Side-chain replacements in a minibinder against bleomycin resistance protein

The target was the bleomycin resistance protein of Acinetobacter: MQDYISANLPAIDFDHTRKFYAFLGFQCDYQSAEWMILSKDSLLVEFFHHPNLNPKESWFSACLRTHVLQDLFHFWQGLDWAQFPEARITEIQYLEEIDMFCVIDPNGSLIRCIQLD

The starting design was a helical minibinder of 81 residues: MSFEEQIELLKQLFIEAGKSEEEAQEIVDKLLDEAQEDLEQAGVDSYKDYLAAAVTLLIVQLANLIGEDPAEYMSNFFKNN

Predicted structure:
Amino acid sequence: MQDYISANLPAIDFDHTRKFYAFLGFQCDYQSAEWMILSKDSLLVEFFHHPNLNPKESWFSACLRTHVLQDLFHFWQGLDWAQFPEARITEIQYLEEIDMFCVIDPNGSLIRCIQLD
Amino acid sequence: MSFEEQIELLKQLFIEAGKSEEEAQEIVDKLLDEAQEDLEQAGVDSYKDYLAAAVTLLIVQLANLIGEDPAEYMSNFFKNN
């Protein structure tokens, strides 16, 4: 067993969101008109349909914690982000006791990616 | 600069961008609440993680408000502060 809670993020358009996360290496595990579940290895993220969301005013976020931050960063940074001009990836920041980079997805959601010890 | 000092700086930057003091405080309070929810989802209860989450959410919202690229703005913010 393991009880868990998962991130629930908005998606303006499921097809576009699915394609963006596939670009990051996620697979679609489930999709209906109202809900979508994507996974990559042990990572799981869920989406609800929110067609009227303004991505510039979104406050949604999630945290991805990984033991292999450098590998994940280099994989994603090396992708052709021109395919998704509304999305962003930052550099790794070496902050006080936290190594982190962020992704901003096409819906404006902030994904904080943090190195686990 | 500590995360707490960065949060206070970001509040002032929202005011300089046109928010009232009350509006800026509401933005800060809301993003602190959102950062708390993110930590609870991940099962991590670290004060440093909480403050880092709040700072990054504030940076993105400020960048969007003033029309800057949020990824570039965030990198510059941390480099300079």

All structures and binding effects described here were computed, and none was tested by experiment.

The binder's third helix lay across the target's strands, setting Thr56, Leu57 and Val60 against a patch formed by target Met100, Ile104 and Leu110. Helix 2 covered Trp59 in a target loop, while helices 1 and 4 met target Leu95. Binder Lys48, Asp49 and Asp69 formed salt bridges with target Glu96, Arg65 and Arg88, respectively. Each round altered the best binder so far, called the reference, and was judged against it.

1. The first round changed leucine 31 to isoleucine and aspartate 69 to glutamine. Leu31, in helix 2, had rested on target Trp59, and the loop residue Asp69 had paired with target Arg88. The replacements were predicted to weaken binding. The variant could not be placed reliably on the target, so loss of the charge pair was only a possible explanation.

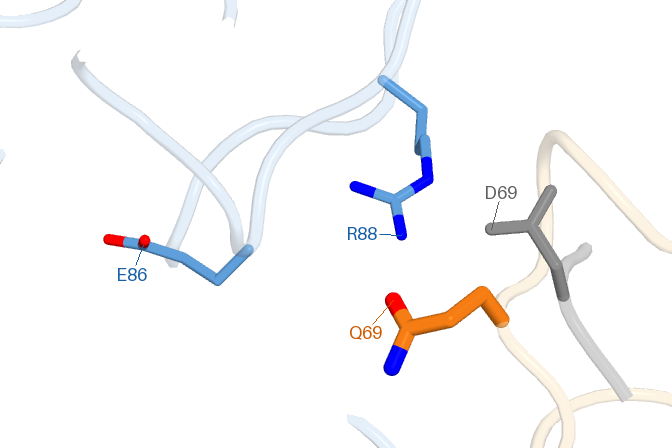
Aspartate 69 to glutamine near target Glu86 and Arg88, with the old side chain gray, the new one orange and target residues blue. Throughout, dashed lines are the polar contacts of just the one model drawn; a bond that most other predictions lack is treated as absent in the text.

2. Threonine 56 to aspartate altered a helix 3 residue that lay against target Met100. The change was computed to be unfavorable. No dependable binding arrangement emerged, but burying a carboxylate beside nonpolar side chains plausibly carried a cost, since it must shed its water.

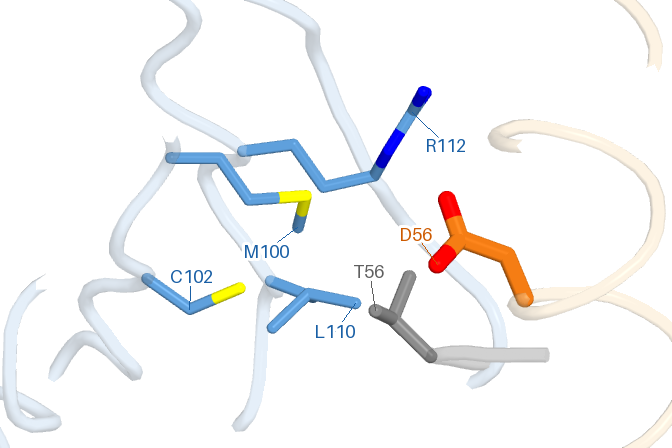
Threonine 56 to aspartate, with target Met100, Cys102, Leu110 and Arg112.

3. Helix 4 received serine 75 to glutamine and phenylalanine 78 to leucine. Ser75 had grazed target Thr90, Glu91 and Gln93, while Phe78 had covered target Gln93 and Leu95. Predicted binding was about the same, and the reference stayed. Gln75 reached target Thr90 and hydrogen-bonded to the Glu91 backbone, and Leu78 kept the ring's partners. The effects may have been small or may have cancelled.

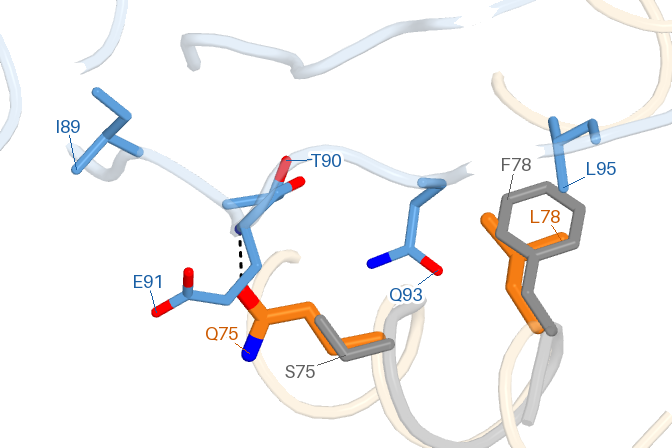
Serine 75 to glutamine and phenylalanine 78 to leucine, with target Thr90, Glu91, Gln93 and Leu95.

4. Phenylalanine 3 to threonine came with asparagine 64 to glutamine. Phe3, in helix 1, had touched target Leu95 and Glu96, and Asn64, in helix 3, had hydrogen-bonded to the backbone of target Lys56. The pair was expected to hurt binding. Without a trustworthy model of the complex, neither the missing ring nor the longer amide could be blamed.

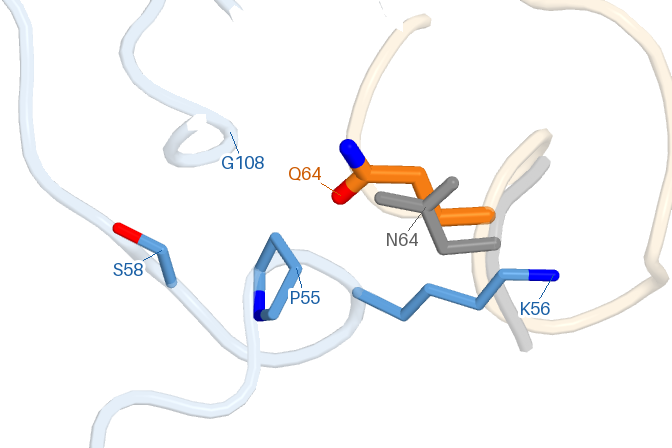
Asparagine 64 to glutamine, with target Pro55, Lys56 and Ser58.

5. This round combined aspartate 49 to glutamate with serine 75 to aspartate. Asp49, in helix 3, had paired with target Arg65, whereas Ser75 had made only glancing contact. The modelled interface improved greatly, and the variant became the reference. Glu49 kept the salt bridge and reached target Ile98. Asp75 lay against target Thr90 and hydrogen-bonded to target Gln93 and the Glu91 backbone, despite that glutamate's like charge. The added contacts probably outweighed the repulsion, though neither replacement was tested alone.

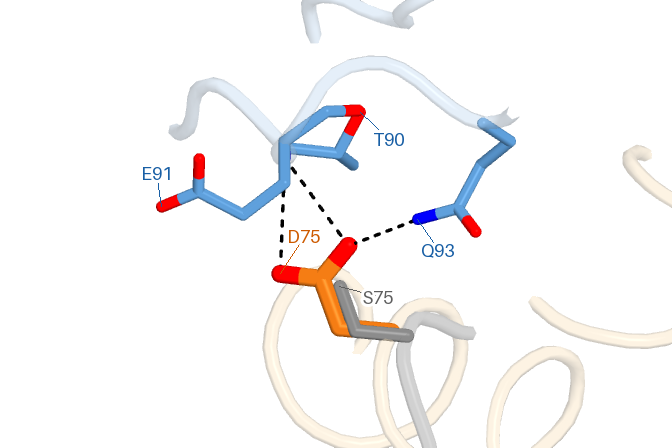
Serine 75 to aspartate, with target Thr90, Glu91 and Gln93.

6. Alanine 52 to leucine enlarged a helix 3 residue that had scarcely reached target Ile98. The replacement was computed to be neutral and was not kept. Leu52 nestled against target Leu95, Ile98 and Met100, but binder Lys30 and Lys48 lost their packing on target Trp59 and Glu96, perhaps offsetting the gain.

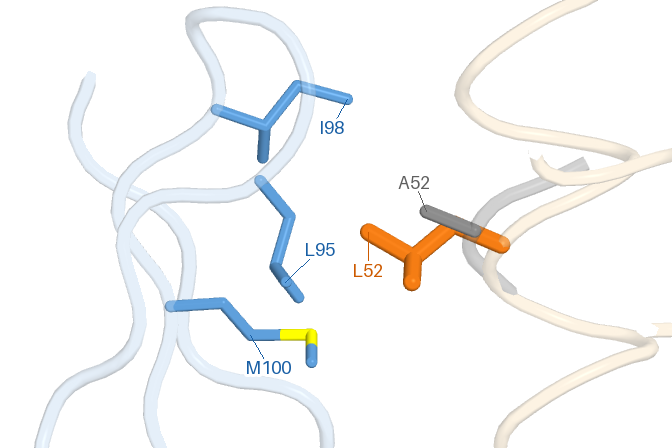
Alanine 52 to leucine, with target Leu95, Ile98 and Met100.

7. Threonine 56 to methionine and leucine 57 to tyrosine changed helix 3 neighbors that had touched target Met100 and Leu110, respectively. Together they were predicted to diminish binding. Both kept those partners, while Met56 added target Arg112 and Tyr57 hydrogen-bonded to target Ser61. The contacts did not explain the decline, although the patch may have had little room for bulkier residues.

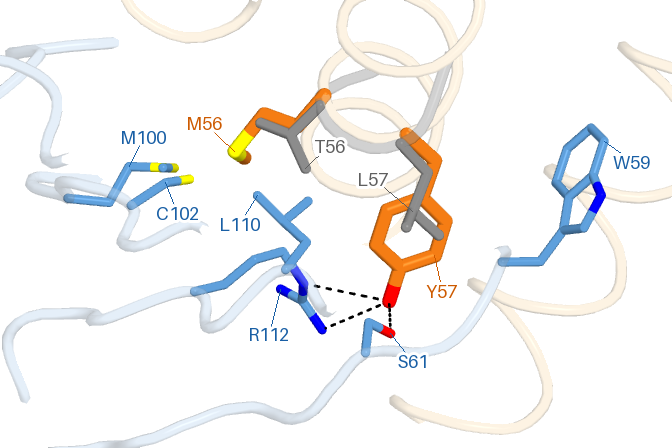
Threonine 56 to methionine and leucine 57 to tyrosine, with target Ser61, Met100, Leu110 and Arg112.

8. Glutamate 49 to proline replaced the side chain that paired with target Arg65 and leaned on target Ile98. The modelled interface deteriorated. Pro49 only brushed the arginine, and binder Lys30 came away from target Trp59. The lost salt bridge was a likely cause, and proline's constrained backbone may have contributed.

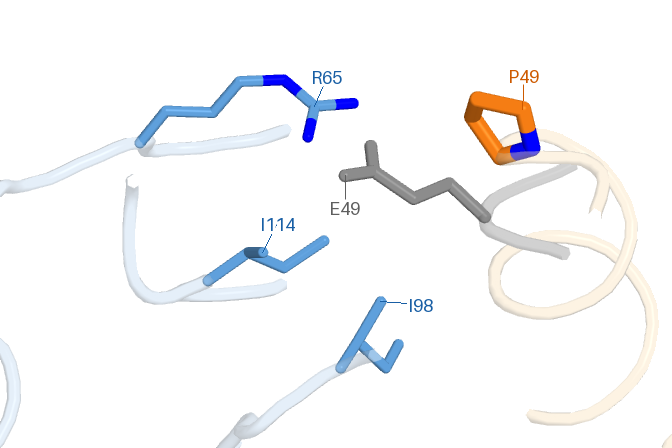
Glutamate 49 to proline, with target Arg65, Ile98 and Ile114.

9. Alanine 71 to glutamate changed a helix 4 residue resting on target Arg88. It was expected to hurt binding. Glu71 nevertheless formed a salt bridge with that arginine and touched target Ile89 and Thr90, so the contacts offered no clear reason. Possibly another acid was unwelcome where binder Asp69 already met the same charge.

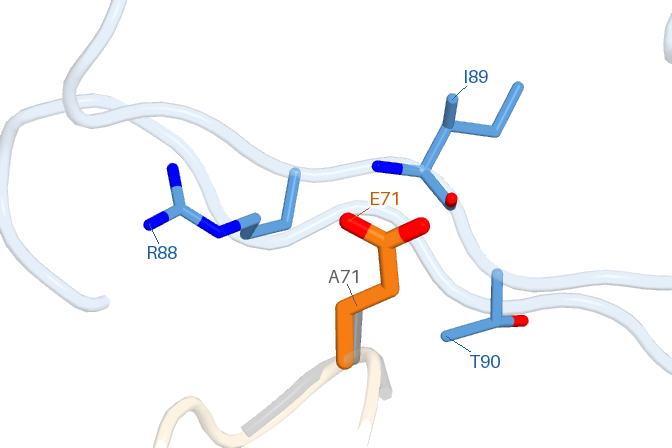
Alanine 71 to glutamate, with target Arg88, Ile89 and Thr90.

10. Alanine 52 to glutamate revisited the small residue at the edge of target Ile98. Predicted binding was essentially unchanged, and alanine stayed. Glu52 contacted target Ile98 and Met100 and paired with target Arg112. In apparent exchange, binder Lys48 lost its salt bridge to target Glu96, and binder Lys30 left target Trp59.

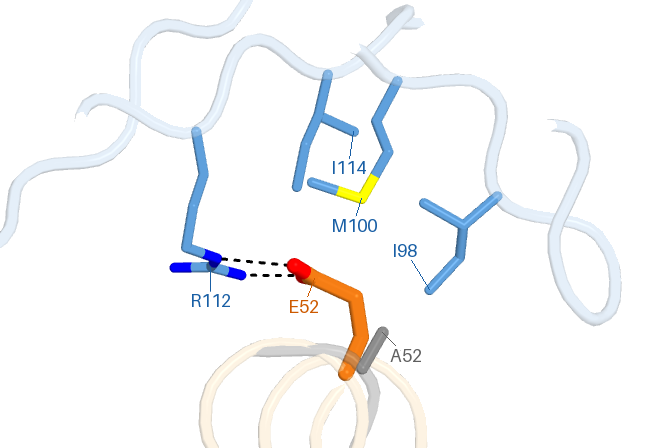
Alanine 52 to glutamate, with target Ile98, Met100 and Arg112.

11. Aspartate 38 to glutamate lengthened a helix 2 side chain that had hydrogen-bonded to target Ser61. The replacement was predicted to strengthen binding and joined the reference. Glu38 kept that bond, lay along target Ser61 and Ala62, and gained a hydrogen bond to the target's Cys63 backbone and a salt bridge to its Arg112. Binder Leu57 also met target Trp59. The extra methylene apparently carried the charge to partners beyond aspartate's reach.

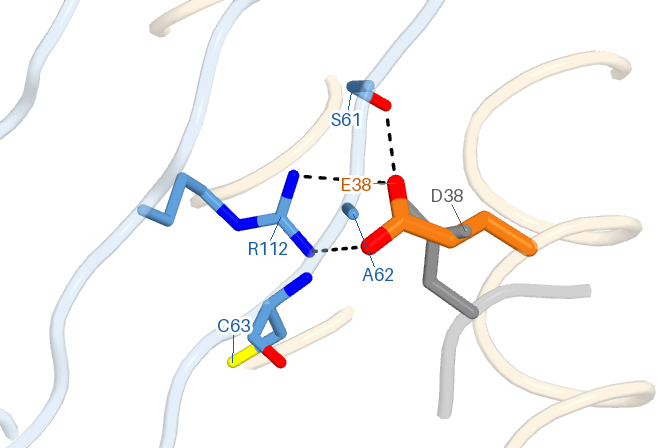
Aspartate 38 to glutamate, with target Ser61, Ala62, Cys63 and Arg112.

12. Phenylalanine 3 to tyrosine accompanied threonine 56 to glutamate. In the reference, Phe3 touched target Leu95, and Thr56 sat loosely among target Met100, Cys102, Leu110 and Arg112. The combination was computed to be strongly unfavorable. Tyr3 hydrogen-bonded to the target's Glu96 backbone and Glu56 paired with target Arg112, but binder Glu38 lost its bond to target Cys63, and binder Leu57 and Phe78 lost some packing. The acids may have competed for the arginine, though the tyrosine's share remained unknown.

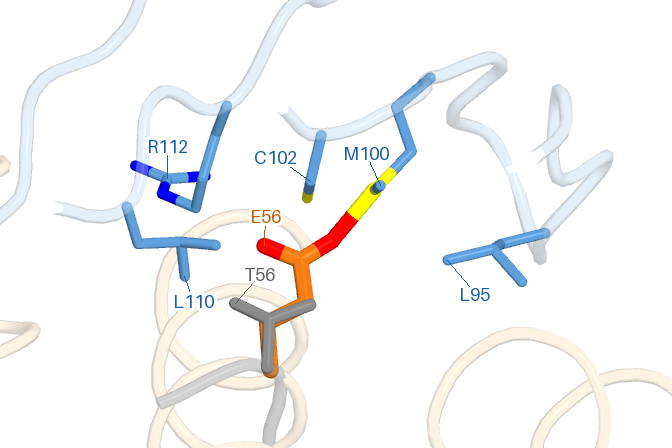
Threonine 56 to glutamate, with target Met100, Cys102, Leu110 and Arg112.

13. Glutamate 38 to valine put a short, branched residue where the acid had engaged target Ser61, Ala62, Cys63 and Arg112. It was predicted to weaken binding sharply. Val38 found no lasting partner, and binder Lys30 and Leu31 left target Trp59 as binder Leu58 met it. This suggested that the glutamate had helped position the whole binder.

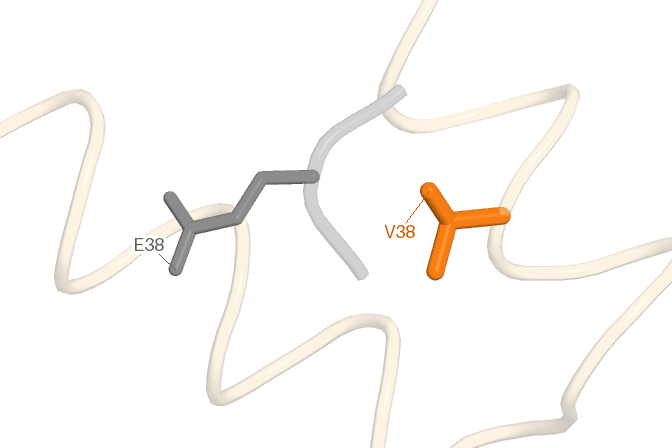
Glutamate 38 to valine, with the previous binder superimposed on the new pose.

14. Methionine 74 to glutamate and phenylalanine 78 to tyrosine both fell in helix 4. Met74 had lain against target Thr90 and Cys102, and Phe78 against target Gln93, Leu95 and Met100. The modelled interface deteriorated. Glu74 made only faint contact, Tyr78 missed target Met100, and binder Glu38 lost packing and its bond to target Cys63. Greater polarity probably suited this surface poorly, but the replacements could not be judged separately.

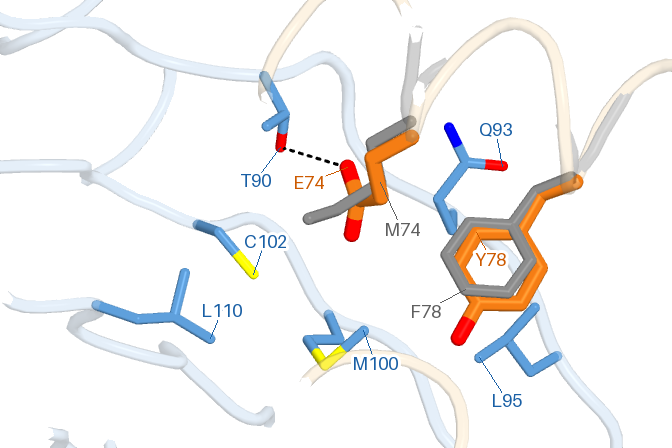
Methionine 74 to glutamate and phenylalanine 78 to tyrosine, with target Thr90, Gln93, Leu95, Met100 and Cys102.

15. Aspartate 69 to glycine removed the loop side chain that paired with target Arg88. It was expected to hurt binding severely, and the variant's placement was uncertain. Added flexibility may have mattered, but loss of the salt bridge would also fit the glutamine variant of round 1.

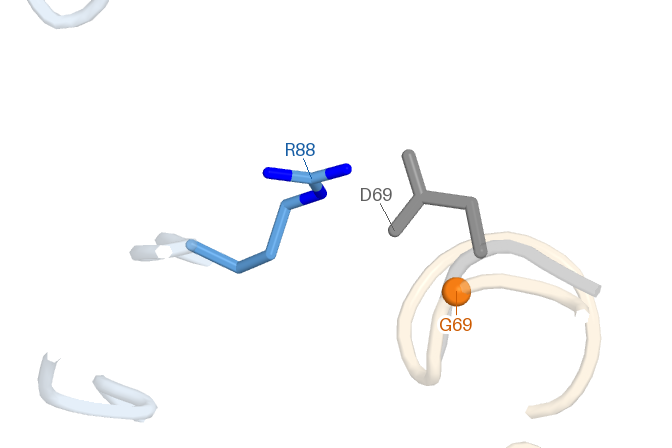
Aspartate 69 to glycine beside target Arg88, with the variant superimposed on the earlier design's pose.

16. Leucine 31 to glycine removed a helix 2 side chain that rested on target Trp59. It was predicted to boost binding greatly and was carried into the reference. Gly31 hardly touched the ring, but binder Ile27 and Leu58 now did, and binder Glu49 reached target Ile114. Glycine usually destabilizes helices, yet here the space may have let the tryptophan settle among its neighbors, room that isoleucine in round 1 would not have offered.

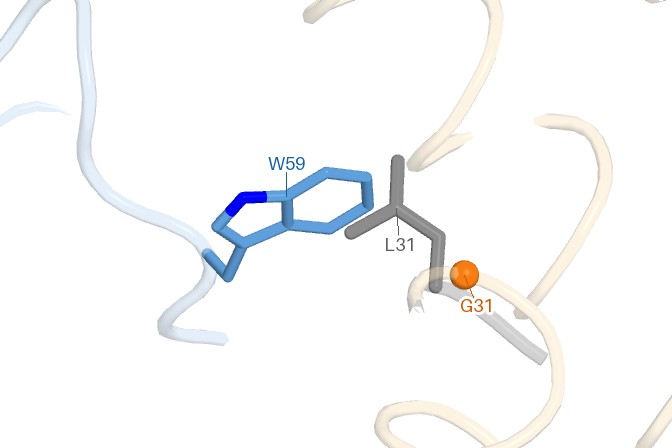
Leucine 31 to glycine, with target Trp59.

17. Glutamate 38 to phenylalanine exchanged the acid bonded to target Ser61, Cys63 and Arg112 for an aromatic ring. This was computed to be unfavorable. Phe38 pressed against target Ala62, Cys63 and Arg112 without hydrogen bonds or a salt bridge, and binder Glu49, Thr56 and Phe78 lost some packing. As with valine, a nonpolar residue seemed unable to stand in for the polar network.

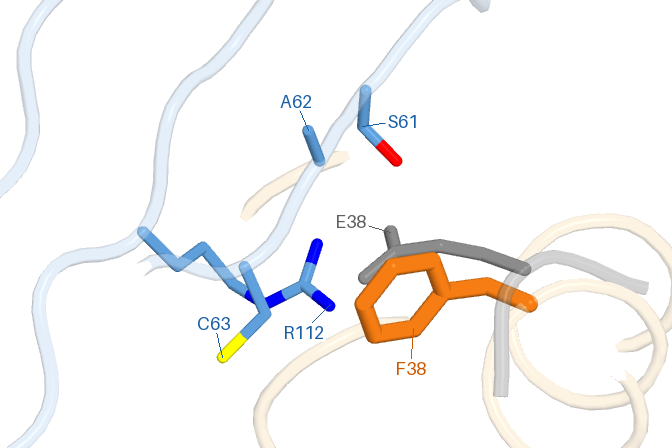
Glutamate 38 to phenylalanine, with target Ser61, Ala62, Cys63 and Arg112.

18. Lysine 30 to arginine was paired with threonine 56 to serine. Lys30, in helix 2, had touched target Trp59, and Thr56 had touched target Met100 and Arg112. Predicted binding held level, so the reference stood. Arg30 still lay on the tryptophan, while Ser56 only skimmed its surroundings. These conservative replacements appeared tolerable, at least together.

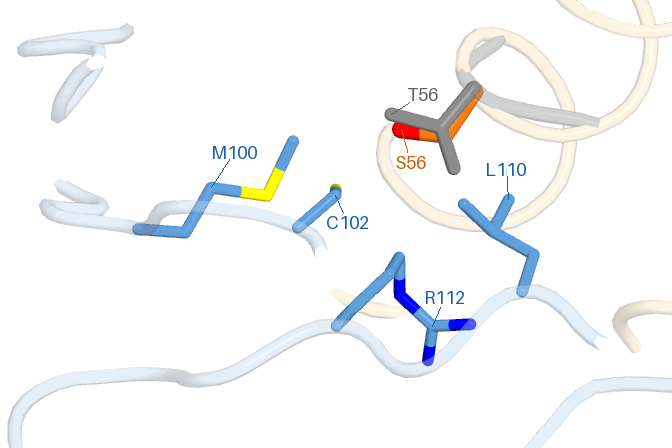
Threonine 56 to serine, with target Met100, Leu110 and Arg112.

19. Glutamate 49 to phenylalanine replaced the acid that paired with target Arg65 and touched target Ile114. It was predicted to diminish binding. Phe49 lay against target Arg65, Ile98 and Ile114 but, like proline earlier, offered no salt bridge. Charge probably mattered more here than nonpolar contact.

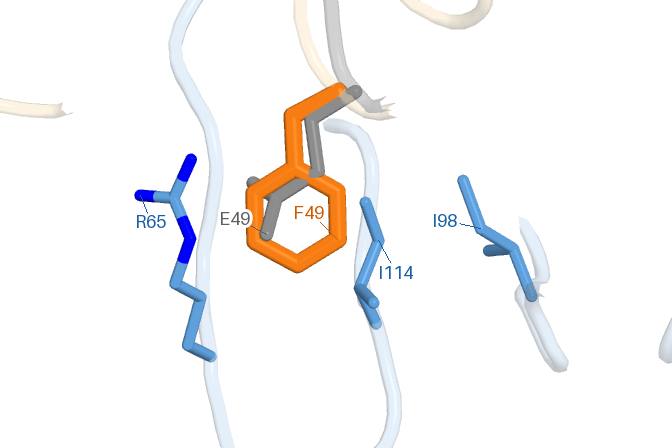
Glutamate 49 to phenylalanine, with target Arg65, Ile98 and Ile114.

The best design came from round 16 and was predicted to bind far better than the start. It carried leucine 31 to glycine, aspartate 38 to glutamate, aspartate 49 to glutamate and serine 75 to aspartate, and its interface was modelled with confidence.

Its sequence was: MSFEEQIELLKQLFIEAGKSEEEAQEIVDKGLDEAQEELEQAGVDSYKEYLAAAVTLLIVQLANLIGEDPAEYMDNFFKNN

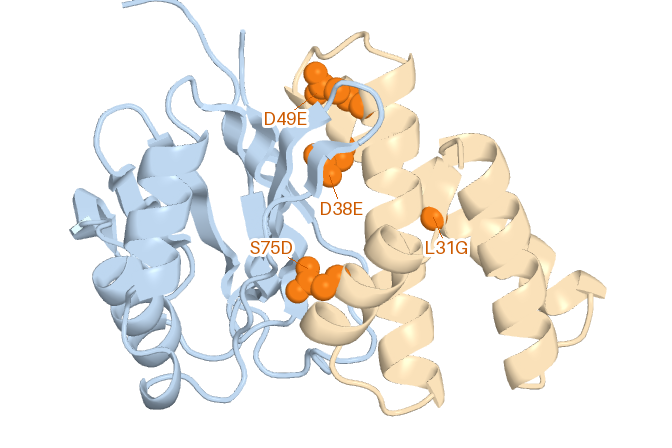
The final complex, with the target pale blue, the binder pale orange and side chains that differ from the start as orange spheres.

The predictions favored a binder whose acids met the target's arginines: Glu38 with target Arg112, Glu49 with target Arg65 and Asp69 with target Arg88. Reach mattered at binder position 38, where glutamate outdid aspartate. Binder Asp75 added hydrogen bonds, though its benefit was seen only together with Glu49. Around target Trp59, the models preferred glycine at binder position 31, with binder Ile27, Leu57 and Leu58 supplying nonpolar contact.

Over the target's strands, the favored binder kept a small, uncharged residue at 56 and hydrophobic Phe3, Leu57, Met74 and Phe78, although much of that evidence came from paired replacements. Enlarging binder position 52 brought no predicted gain. The predictions argued against acids at binder positions 56 and 71, even where they made a new salt bridge, and against giving up those at 38, 49 and 69.